# Nanobody substitutions against a bacterial ribonuclease H-like protein

The target was a 14.7 kDa ribonuclease H-like protein from bacteria, and the binder was a 113-residue nanobody.

Target sequence: MTLTIHIDGAARGNPGPAAFAAVFLQDGQLLLEEKQFVGKTTNNVAEYLALLHALRRAAQMGARRLHIFSDSELLVRQMTGVYQVRDPKLRQLYEQAQELVRQFEEVRLTHVPRKQNRQADKLCNQALDEAERLGLTDHHPS

Starting nanobody: QVQLQESGGGLVQAGGSLRLSCAASGNIFIYAYMGWYRQAPGKEREFVAAINFDGDTNYADSVKGRFTISRDNAKNTVYLQMNSLKPEDTAVYYCASLSPDYWGQGTQVTVSS

The predicted pose of the binder on its target:
């Protein structure tokens, strides 16, 4: 089983309220859309949480080969060994992601412009809008 | 689909302790922001405590130092340890996972003087 996955992570502030999203497709057909508010963190952490979630979910679905699209150039370059991961928090997430990658026959990670990642971006914004409306951000907790 | 079920409420004397549990079922993600909220009769629902994806916590001023939120991702469970309880803590307590919105049905906590 081969999956195509579009991921996105977003934060409103750095750090700020953050969410991730993943869109799962097989043979061009939508299988699943997921979004999750995660609390306060940075954009880069949220992007890694999207990747970690996508990898775990794909394993649960029985996928053996993945093609993952991200609009985070930093994430893609770090995961493909082009950039070093120096930040201790990102390094911890990076190492978890690399461990999960080893469970698949193949994982391809491709950077795409935001225009080619619109559904994942939309889901992230929906998660953030819902969290803000319900007063769950640090700005207005009740 | 996610379902949240609170337990551990009850009647307790002021100064006592209770531990609330929130068991999640379905496809809840281990990175979810989880929270406890409460609503007393005639009042608006208010924030009590929350735990971030990475274990960092946040508390309402009225409960700081008395309540502790924690999570056990292996059991899909969030806890609220409530110590030094006051009559003002009397409320229905709700567990929530937000965005997407999932709320439990609530558990009654009654603190007698």
């Amino acid at each position: 089983m081969t999956l195509t996955i579009h991921i996105d992570g977003a934060a409103r502030g750095n750090p700020g309220p953050a969410a991730f999203a993943a869109v799962f497709l097989q043979d061009g057909q939508l299988l699943l859309e997921e979004k999750q508010f995660v609390g306060k963190t940075t954009n880069n952490v949220a992007e890694y949480l999207a990747l970690l979630h996508a990898l775990r979910r794909a394993a649960q679905m029985g996928a053996r080969r993945l093609h993952i699209f991200s609009d985070s150039e930093l994430l893609v370059r770090q995961m493909t060994g082009v950039y070093q991961v120096r930040d201790p928090k990102l390094r911890q997430l990076y190492e978890q992601a690399q461990e999960l990658v080893r469970q698949f026959e193949e994982v391809r990670l491709t950077h795409v412009p935001r225009k080619q990642n619109r559904q994942a971006d939309k889901l992230c914004n929906q998660a953030l809008d819902e969290a803000e409306r319900l007063g769950l951000t640090d700005h207005h907790p009740s | 689909q996610v379902q949240l079920q609170e337990s551990g409420g009850g009647l307790v004397q002021a100064g006592g302790s209770l531990r609330l549990s929130c068991a999640a079922s379905g496809n809840i993600f281990i990175y979810a922001y989880m929270g406890w909220y409460r609503q007393a009769p005639g009042k608006e629902r208010e924030f009590v405590a929350a735990i971030n994806f990475d274990g960092d916590t946040n508390y309402a001023d009225s409960v700081k130092g008395r309540f502790t939120i924690s999570r056990d991702n292996a059991k899909n469970t969030v806890y609220l340890q409530m110590n030094s309880l006051k009559p003002e803590d009397t409320a229905v307590y709700y567990c929530a996972s937000l965005s997407p919105d999932y709320w439990g049905q609530g558990t009654q906590v009654t603190v007698s003087s």

Numbering runs sequentially along each chain and follows no antibody scheme. The site centred on the target strand from E34 to T41. On one side lay a helix bearing V45, L49, H53 and R56, and on the other a helix bearing A127, E130 and L134, which led into the C-terminal tail.

All structures and all shifts in binding came from computation, and none was checked by experiment. Each design was made from, and compared with, the best one so far, called the template.

## Design 1: I30->L, F53->M, S99->A

In CDR1, I30 grazed target R56. F53 in CDR2 made a backbone hydrogen bond with target V38 and packed against V38, T41, V45, L49 and K89. S99 in CDR3 hydrogen-bonded to target Q36, F37, A127 and E130.

The combination was predicted to be very harmful, and no reliable pose emerged. Losing the aromatic ring or the hydroxyl may have mattered, but their effects could not be separated.

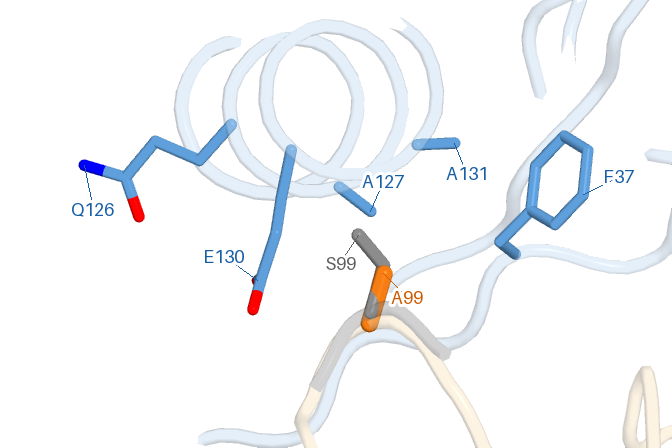
S99->A, with the old side chain in gray, the new one in orange, and target residues including F37, A127 and E130 in blue. The close-ups each come from a single predicted structure, whose polar contacts are dashed; some don't hold up in repeat predictions, and the text doesn't count them.

## Design 2: N58->Y

N58 in CDR2 had no stable contact with the target. The predicted effect of tyrosine was negative. Y58 packed against target H139, H140 and P141, but binder F53 lost its backbone hydrogen bond with target V38. Reaching the tail may have come at the expense of the fit along the strand.

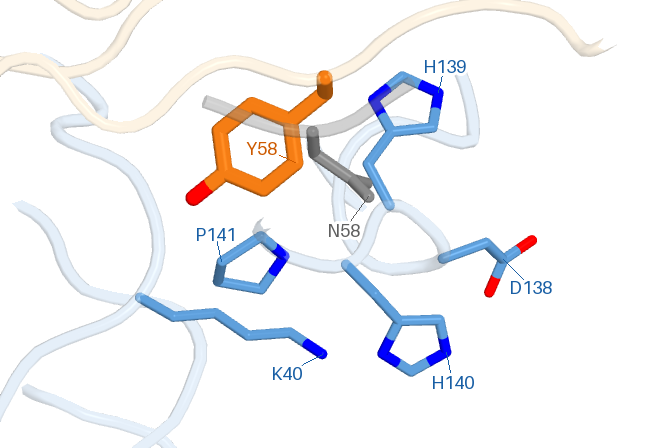
N58->Y beside target H139, H140 and P141.

## Design 3: Y33->T

Y33 in CDR1 paired with the backbone of target F37 and lay against F37, V38 and G39. Threonine was predicted to be strongly harmful, leaving no dependable model of the complex. A short, branched side chain probably could not cover the strand as the ring had.

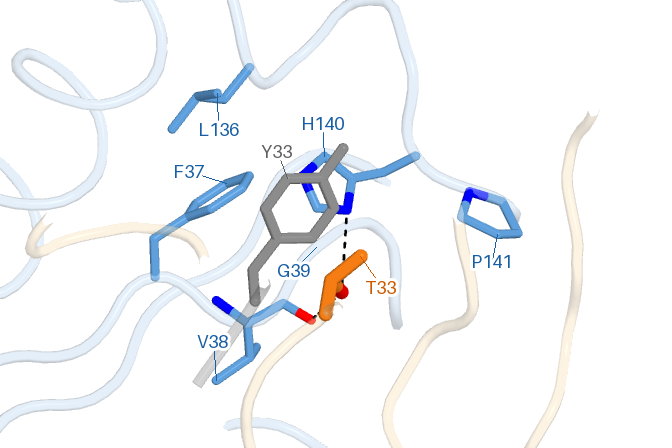
Y33->T with target F37, V38 and G39.

## Design 4: S99->T

S99 bonded through its backbone to target Q36 and F37, and through its hydroxyl to E130 and the backbone of A127. The substitution was predicted to be harmless but brought no gain, so the template stayed.

T99 kept the backbone bonds and traded the hydroxyl bonds for packing against target A127, E130 and A131, while binder I28 reached target E34. The added packing plausibly offset the lost polar contacts.

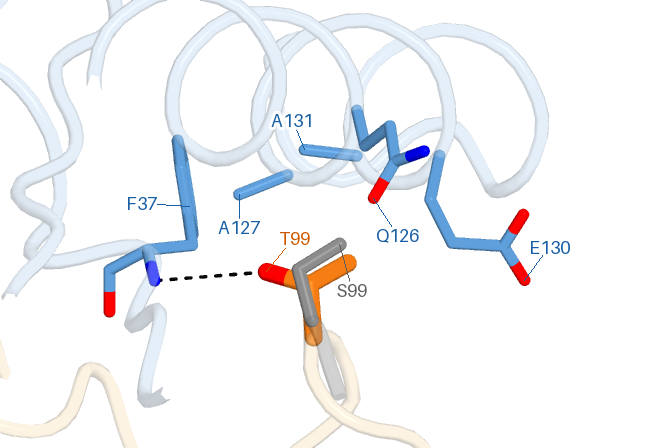
S99->T among target F37, A127, E130 and A131.

## Design 5: D54->E

D54 in CDR2 formed a salt bridge with target K89. Lengthening it had a large negative predicted effect.

E54 kept the bridge, but binder F53 lost its backbone bond with target V38 and its packing on T41. The bonds from CDR3 to target Q36 also rearranged. Accommodating the extra methylene may have displaced CDR2 from the strand.

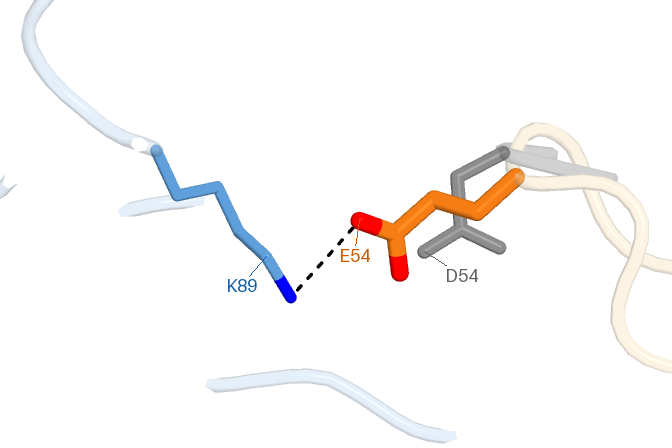
D54->E opposite target K89.

## Design 6: P100->T

P100 in CDR3 made only glancing contact with target K35, Q36 and E130. Threonine was predicted to be harmful. T100 just brushed target E130, and neighbouring binder S99 lost its hydrogen bonds to target Q36, F37 and A127. Proline's restricted backbone probably held S99 in position.

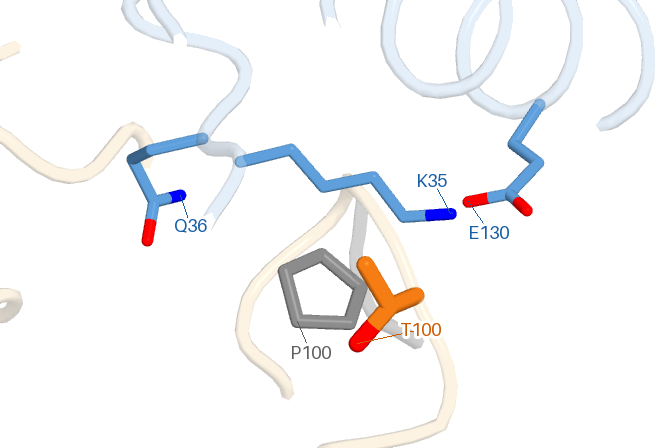
P100->T near target K35, Q36 and E130.

## Design 7: F29->L, D54->G, L98->N

F29 in CDR1 rested on target Q36 and H53, D54 paired with target K89, and L98 in CDR3 packed against target L134 and L136. Together the substitutions were predicted to be very harmful, and the nanobody could not be placed reliably. A ring, a charge and a hydrophobic contact were removed at once, so no single cause could be assigned.

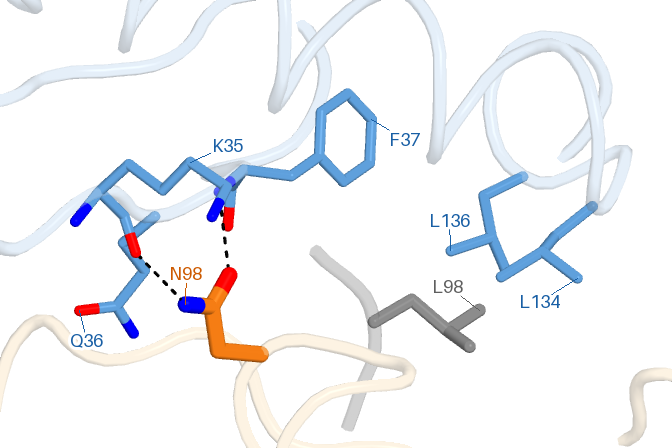
L98->N with target F37, L134 and L136.

## Design 8: P100->Y

The template's P100 sat lightly against target K35, Q36 and E130. For tyrosine, the predicted effect was strongly negative, with no trustworthy pose. As with threonine, the loop probably lost proline's constraint, and the bulky ring may also have crowded the interface.

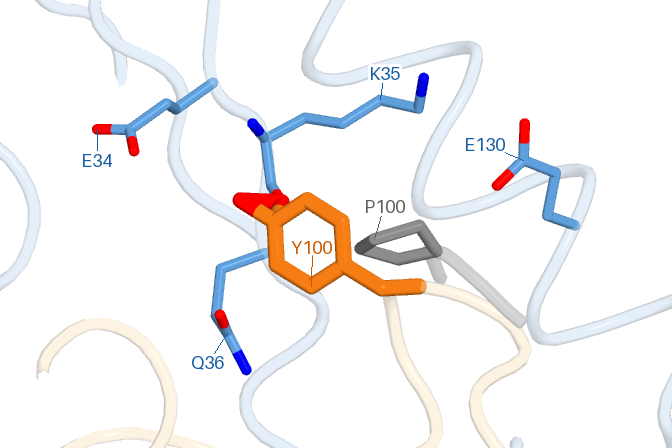
P100->Y near target E34, K35, Q36 and E130.

## Design 9: I30->V, Y33->V, N52->S

I30 skimmed target R56, Y33 covered target F37 to G39, and N52 in CDR2 packed on target G39. Shrinking all three was predicted to be severely harmful, and no convincing complex formed. Design 3 made the loss of Y33 a likely contributor, although this design did not isolate it.

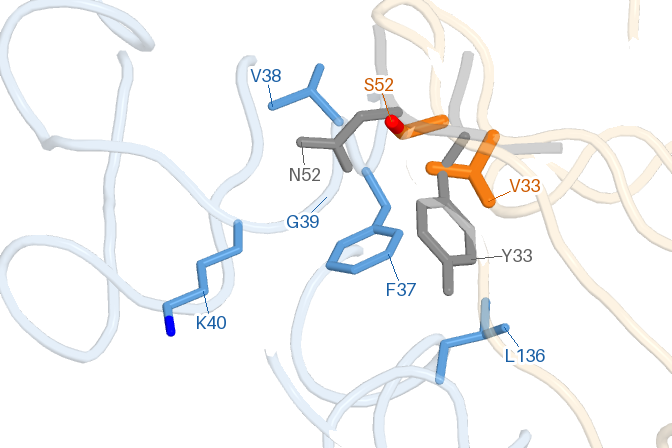
Y33->V and N52->S along target F37, V38, G39 and K40.

## Design 10: D101->R

D101 in CDR3 had only a marginal contact with target L134. The charge reversal was predicted to be helpful, and this design became the template.

R101 hydrogen-bonded to the backbone of the target's terminal S142. Binder framework residue Y37 also engaged S142, and binder Y33 reached target P141. In exchange, Y33 lost its backbone bond with target F37 and its packing on V38, and binder A32 left target Q36. A long, positive side chain may have suited the chain end and acidic surroundings better than aspartate.

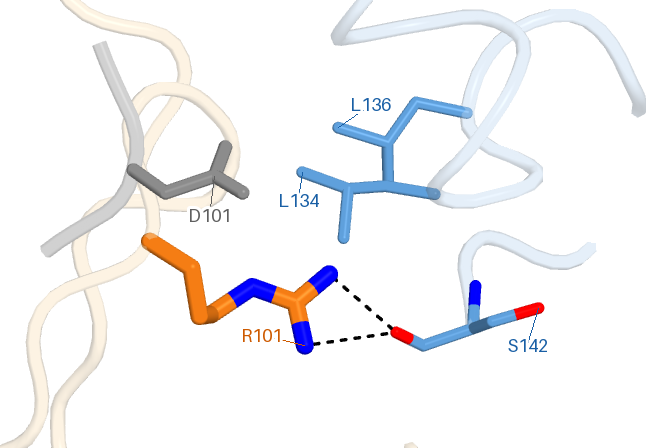
D101->R with target L134, L136 and S142.

## Design 11: N27->R, N52->S, F53->W

N27 in CDR1 packed on target R57, and N52 grazed target V38 and K40. F53 lay against target V38, T41, V45 and L49. The predicted effect was positive, and all three substitutions were carried forward.

R27 hydrogen-bonded to target Q36 and the backbone of K35, while S52 remained peripheral. W53 made a backbone bond with target V38 and packed against V38, V45, L49, K89 and L93. Binder I28 settled against target R56, R57 and Q60, although binder Y37 lost target S142. Better anchoring to the strand and helix may explain the gain, which could not be credited to any one substitution.

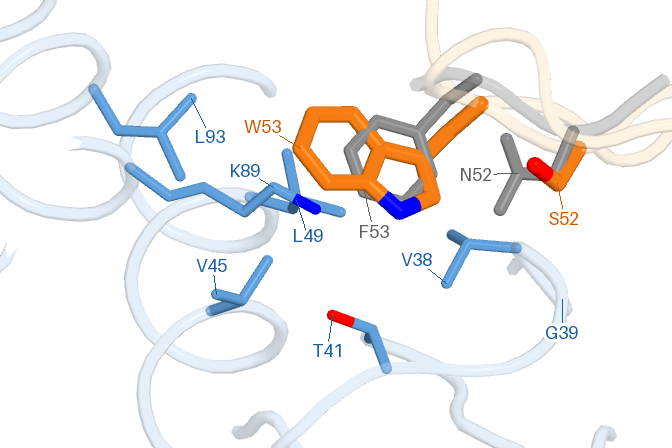
F53->W and N52->S with target V38, G39, V45, L49 and L93.

## Design 12: N58->Y

In the current template, N58 brushed target H139 and H140. Tyrosine was predicted to be helpful here, and the design became the template.

Y58 packed against target H139, H140 and P141, as in design 2, but this time no strand bond was lost. Binder Y33 gained a hydrogen bond to target H139, and binder T57 paired with the backbone of target S142. The intervening substitutions may have positioned the nanobody to hold the strand and tail together.

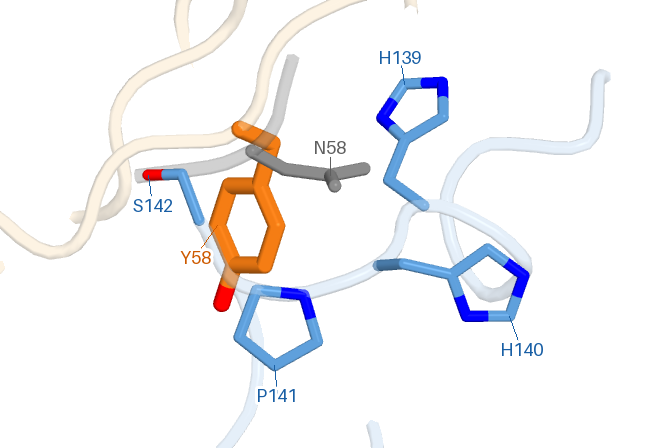
N58->Y beside target H139, H140, P141 and S142.

## Design 13: T57->Q

T57 in CDR2 hydrogen-bonded to target S142 through its backbone. Glutamine was predicted to be harmless, with no advantage, and was not kept. Q57 retained the backbone pairing with target S142, which suggested that the side chain mattered little in this exchange.

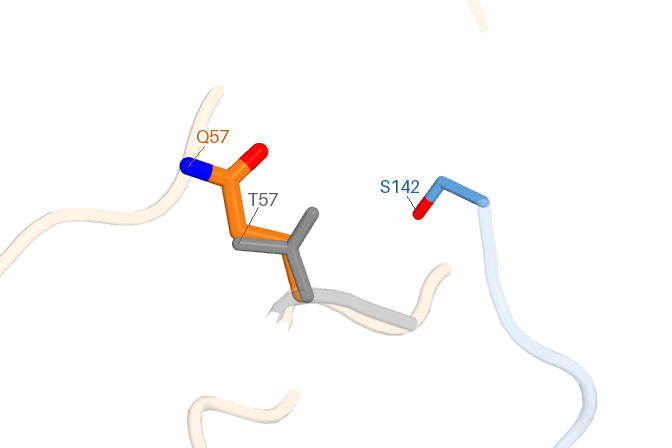
T57->Q next to target S142.

## Design 14: W53->F

W53 bonded to the backbone of target V38 and packed against V38, V45, L49 and L93. Returning to phenylalanine was predicted to be neutral, and the template kept tryptophan.

F53 preserved the backbone bond and most of the packing, touching target T41 in place of L93. Either ring appeared to suit this hydrophobic patch, so tryptophan alone was unlikely to explain design 11.

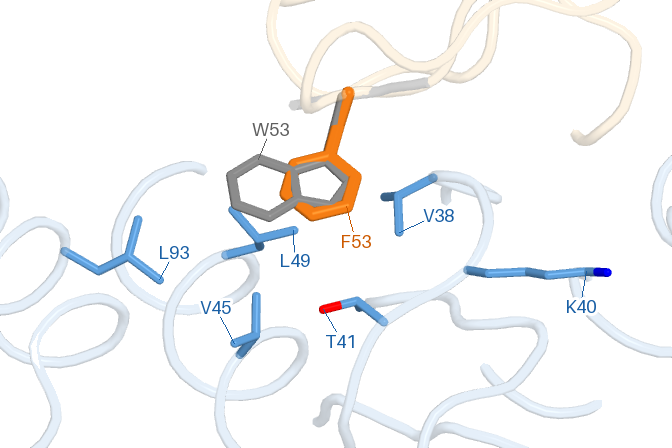
W53->F among target V38, T41, V45, L49 and L93.

## Design 15: T57->W, P100->Y, R101->W

T57 paired with target S142, P100 packed on target K35 and Q36, and R101 now sat near the like charge of target R133. The three aromatic substitutions had a large negative predicted effect and yielded no credible pose. P100->Y had done the same alone in design 8, so it may have been sufficient, leaving the tryptophans' effects unknown.

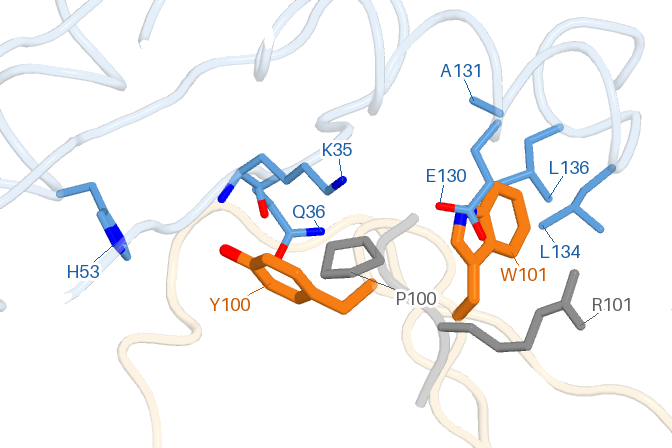
P100->Y and R101->W laid onto the template's pose, with target K35, Q36, E130 and L134.

## Design 16: Y58->L

Y58 lay against target H139, H140 and P141. Leucine was predicted to be harmful. Of those residues, L58 reached only H139. Binder Y33 and framework F47 lost contacts with target H139, and binder T57 lost its pairing with target S142, although binder S99 gained packing on target F37. A broad, flat ring probably supported the tail better than a branched aliphatic group.

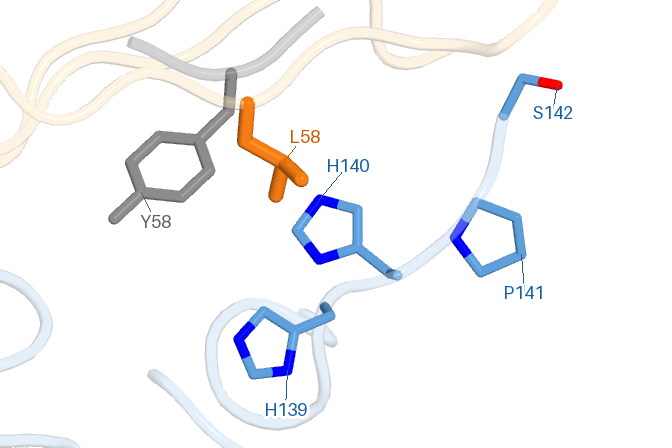
Y58->L with target H139, H140, P141 and S142.

## Design 17: Y33->V

In this template, Y33 paired with the backbone of target F37, packed against F37, V38, G39, L136 and H139, and hydrogen-bonded to H139. The predicted effect of valine was negative.

V33 kept only the packing on target F37 and V38. Binder S99 gained packing on target F37, but binder F47, T57 and Y58 each lost contact with part of the tail. Tyrosine seemed to bridge strand and tail, a span that valine could not cover.

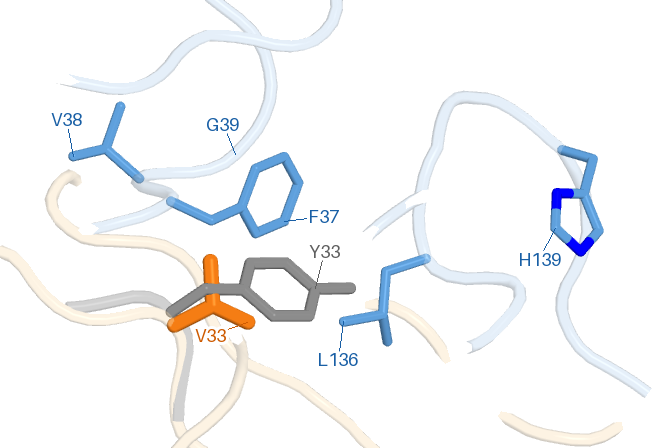
Y33->V with target F37, V38, G39, L136 and H139.

## The final design

Design 12 was the best overall, carrying N27->R, N52->S, F53->W, N58->Y and D101->R. It was predicted to bind far better than the starting nanobody, and its interface was modelled with confidence.

Final nanobody: QVQLQESGGGLVQAGGSLRLSCAASGRIFIYAYMGWYRQAPGKEREFVAAISWDGDTYYADSVKGRFTISRDNAKNTVYLQMNSLKPEDTAVYYCASLSPRYWGQGTQVTVSS

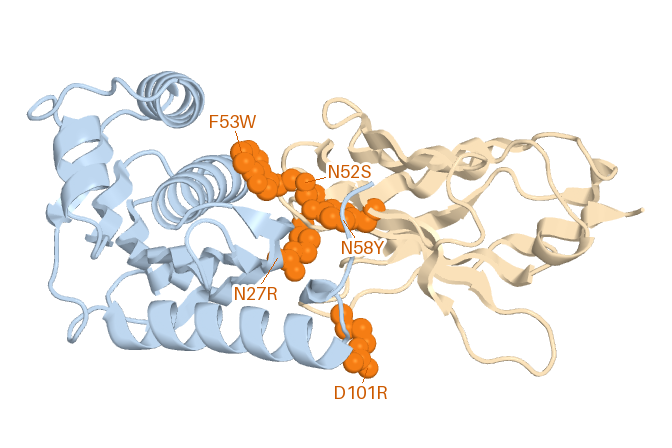
The final complex, with the target in pale blue, the binder in pale orange, and side chains that differ from the start as orange spheres.

## What this target wants from a binder

The predictions favored backbone hydrogen bonds to the target's Q36–V38 strand, made by binder positions 33, 53 and 99. Position 33 did best as tyrosine, which also reached target H139. Position 53 accepted phenylalanine or tryptophan against target V38, V45 and L49. Position 99 accepted serine or threonine, with proline at 100 apparently holding it in place.

Around this core, binder Y31 and I28 covered the helix bearing target R56, R27 bonded to target K35 and Q36, and L98 packed on target L136, though none was tested alone. Tyrosine at binder position 58 was favored against the target's tail, but only in the later template, where the strand contacts survived. Arginine was favored over aspartate at 101, although its final contacts did not explain why.

The predictions argued against short, branched residues at binder position 33, replacing P100, lengthening D54 and putting leucine in place of Y58. They also warned against new contacts gained at the cost of backbone pairing along the strand, unless other gains made up for it.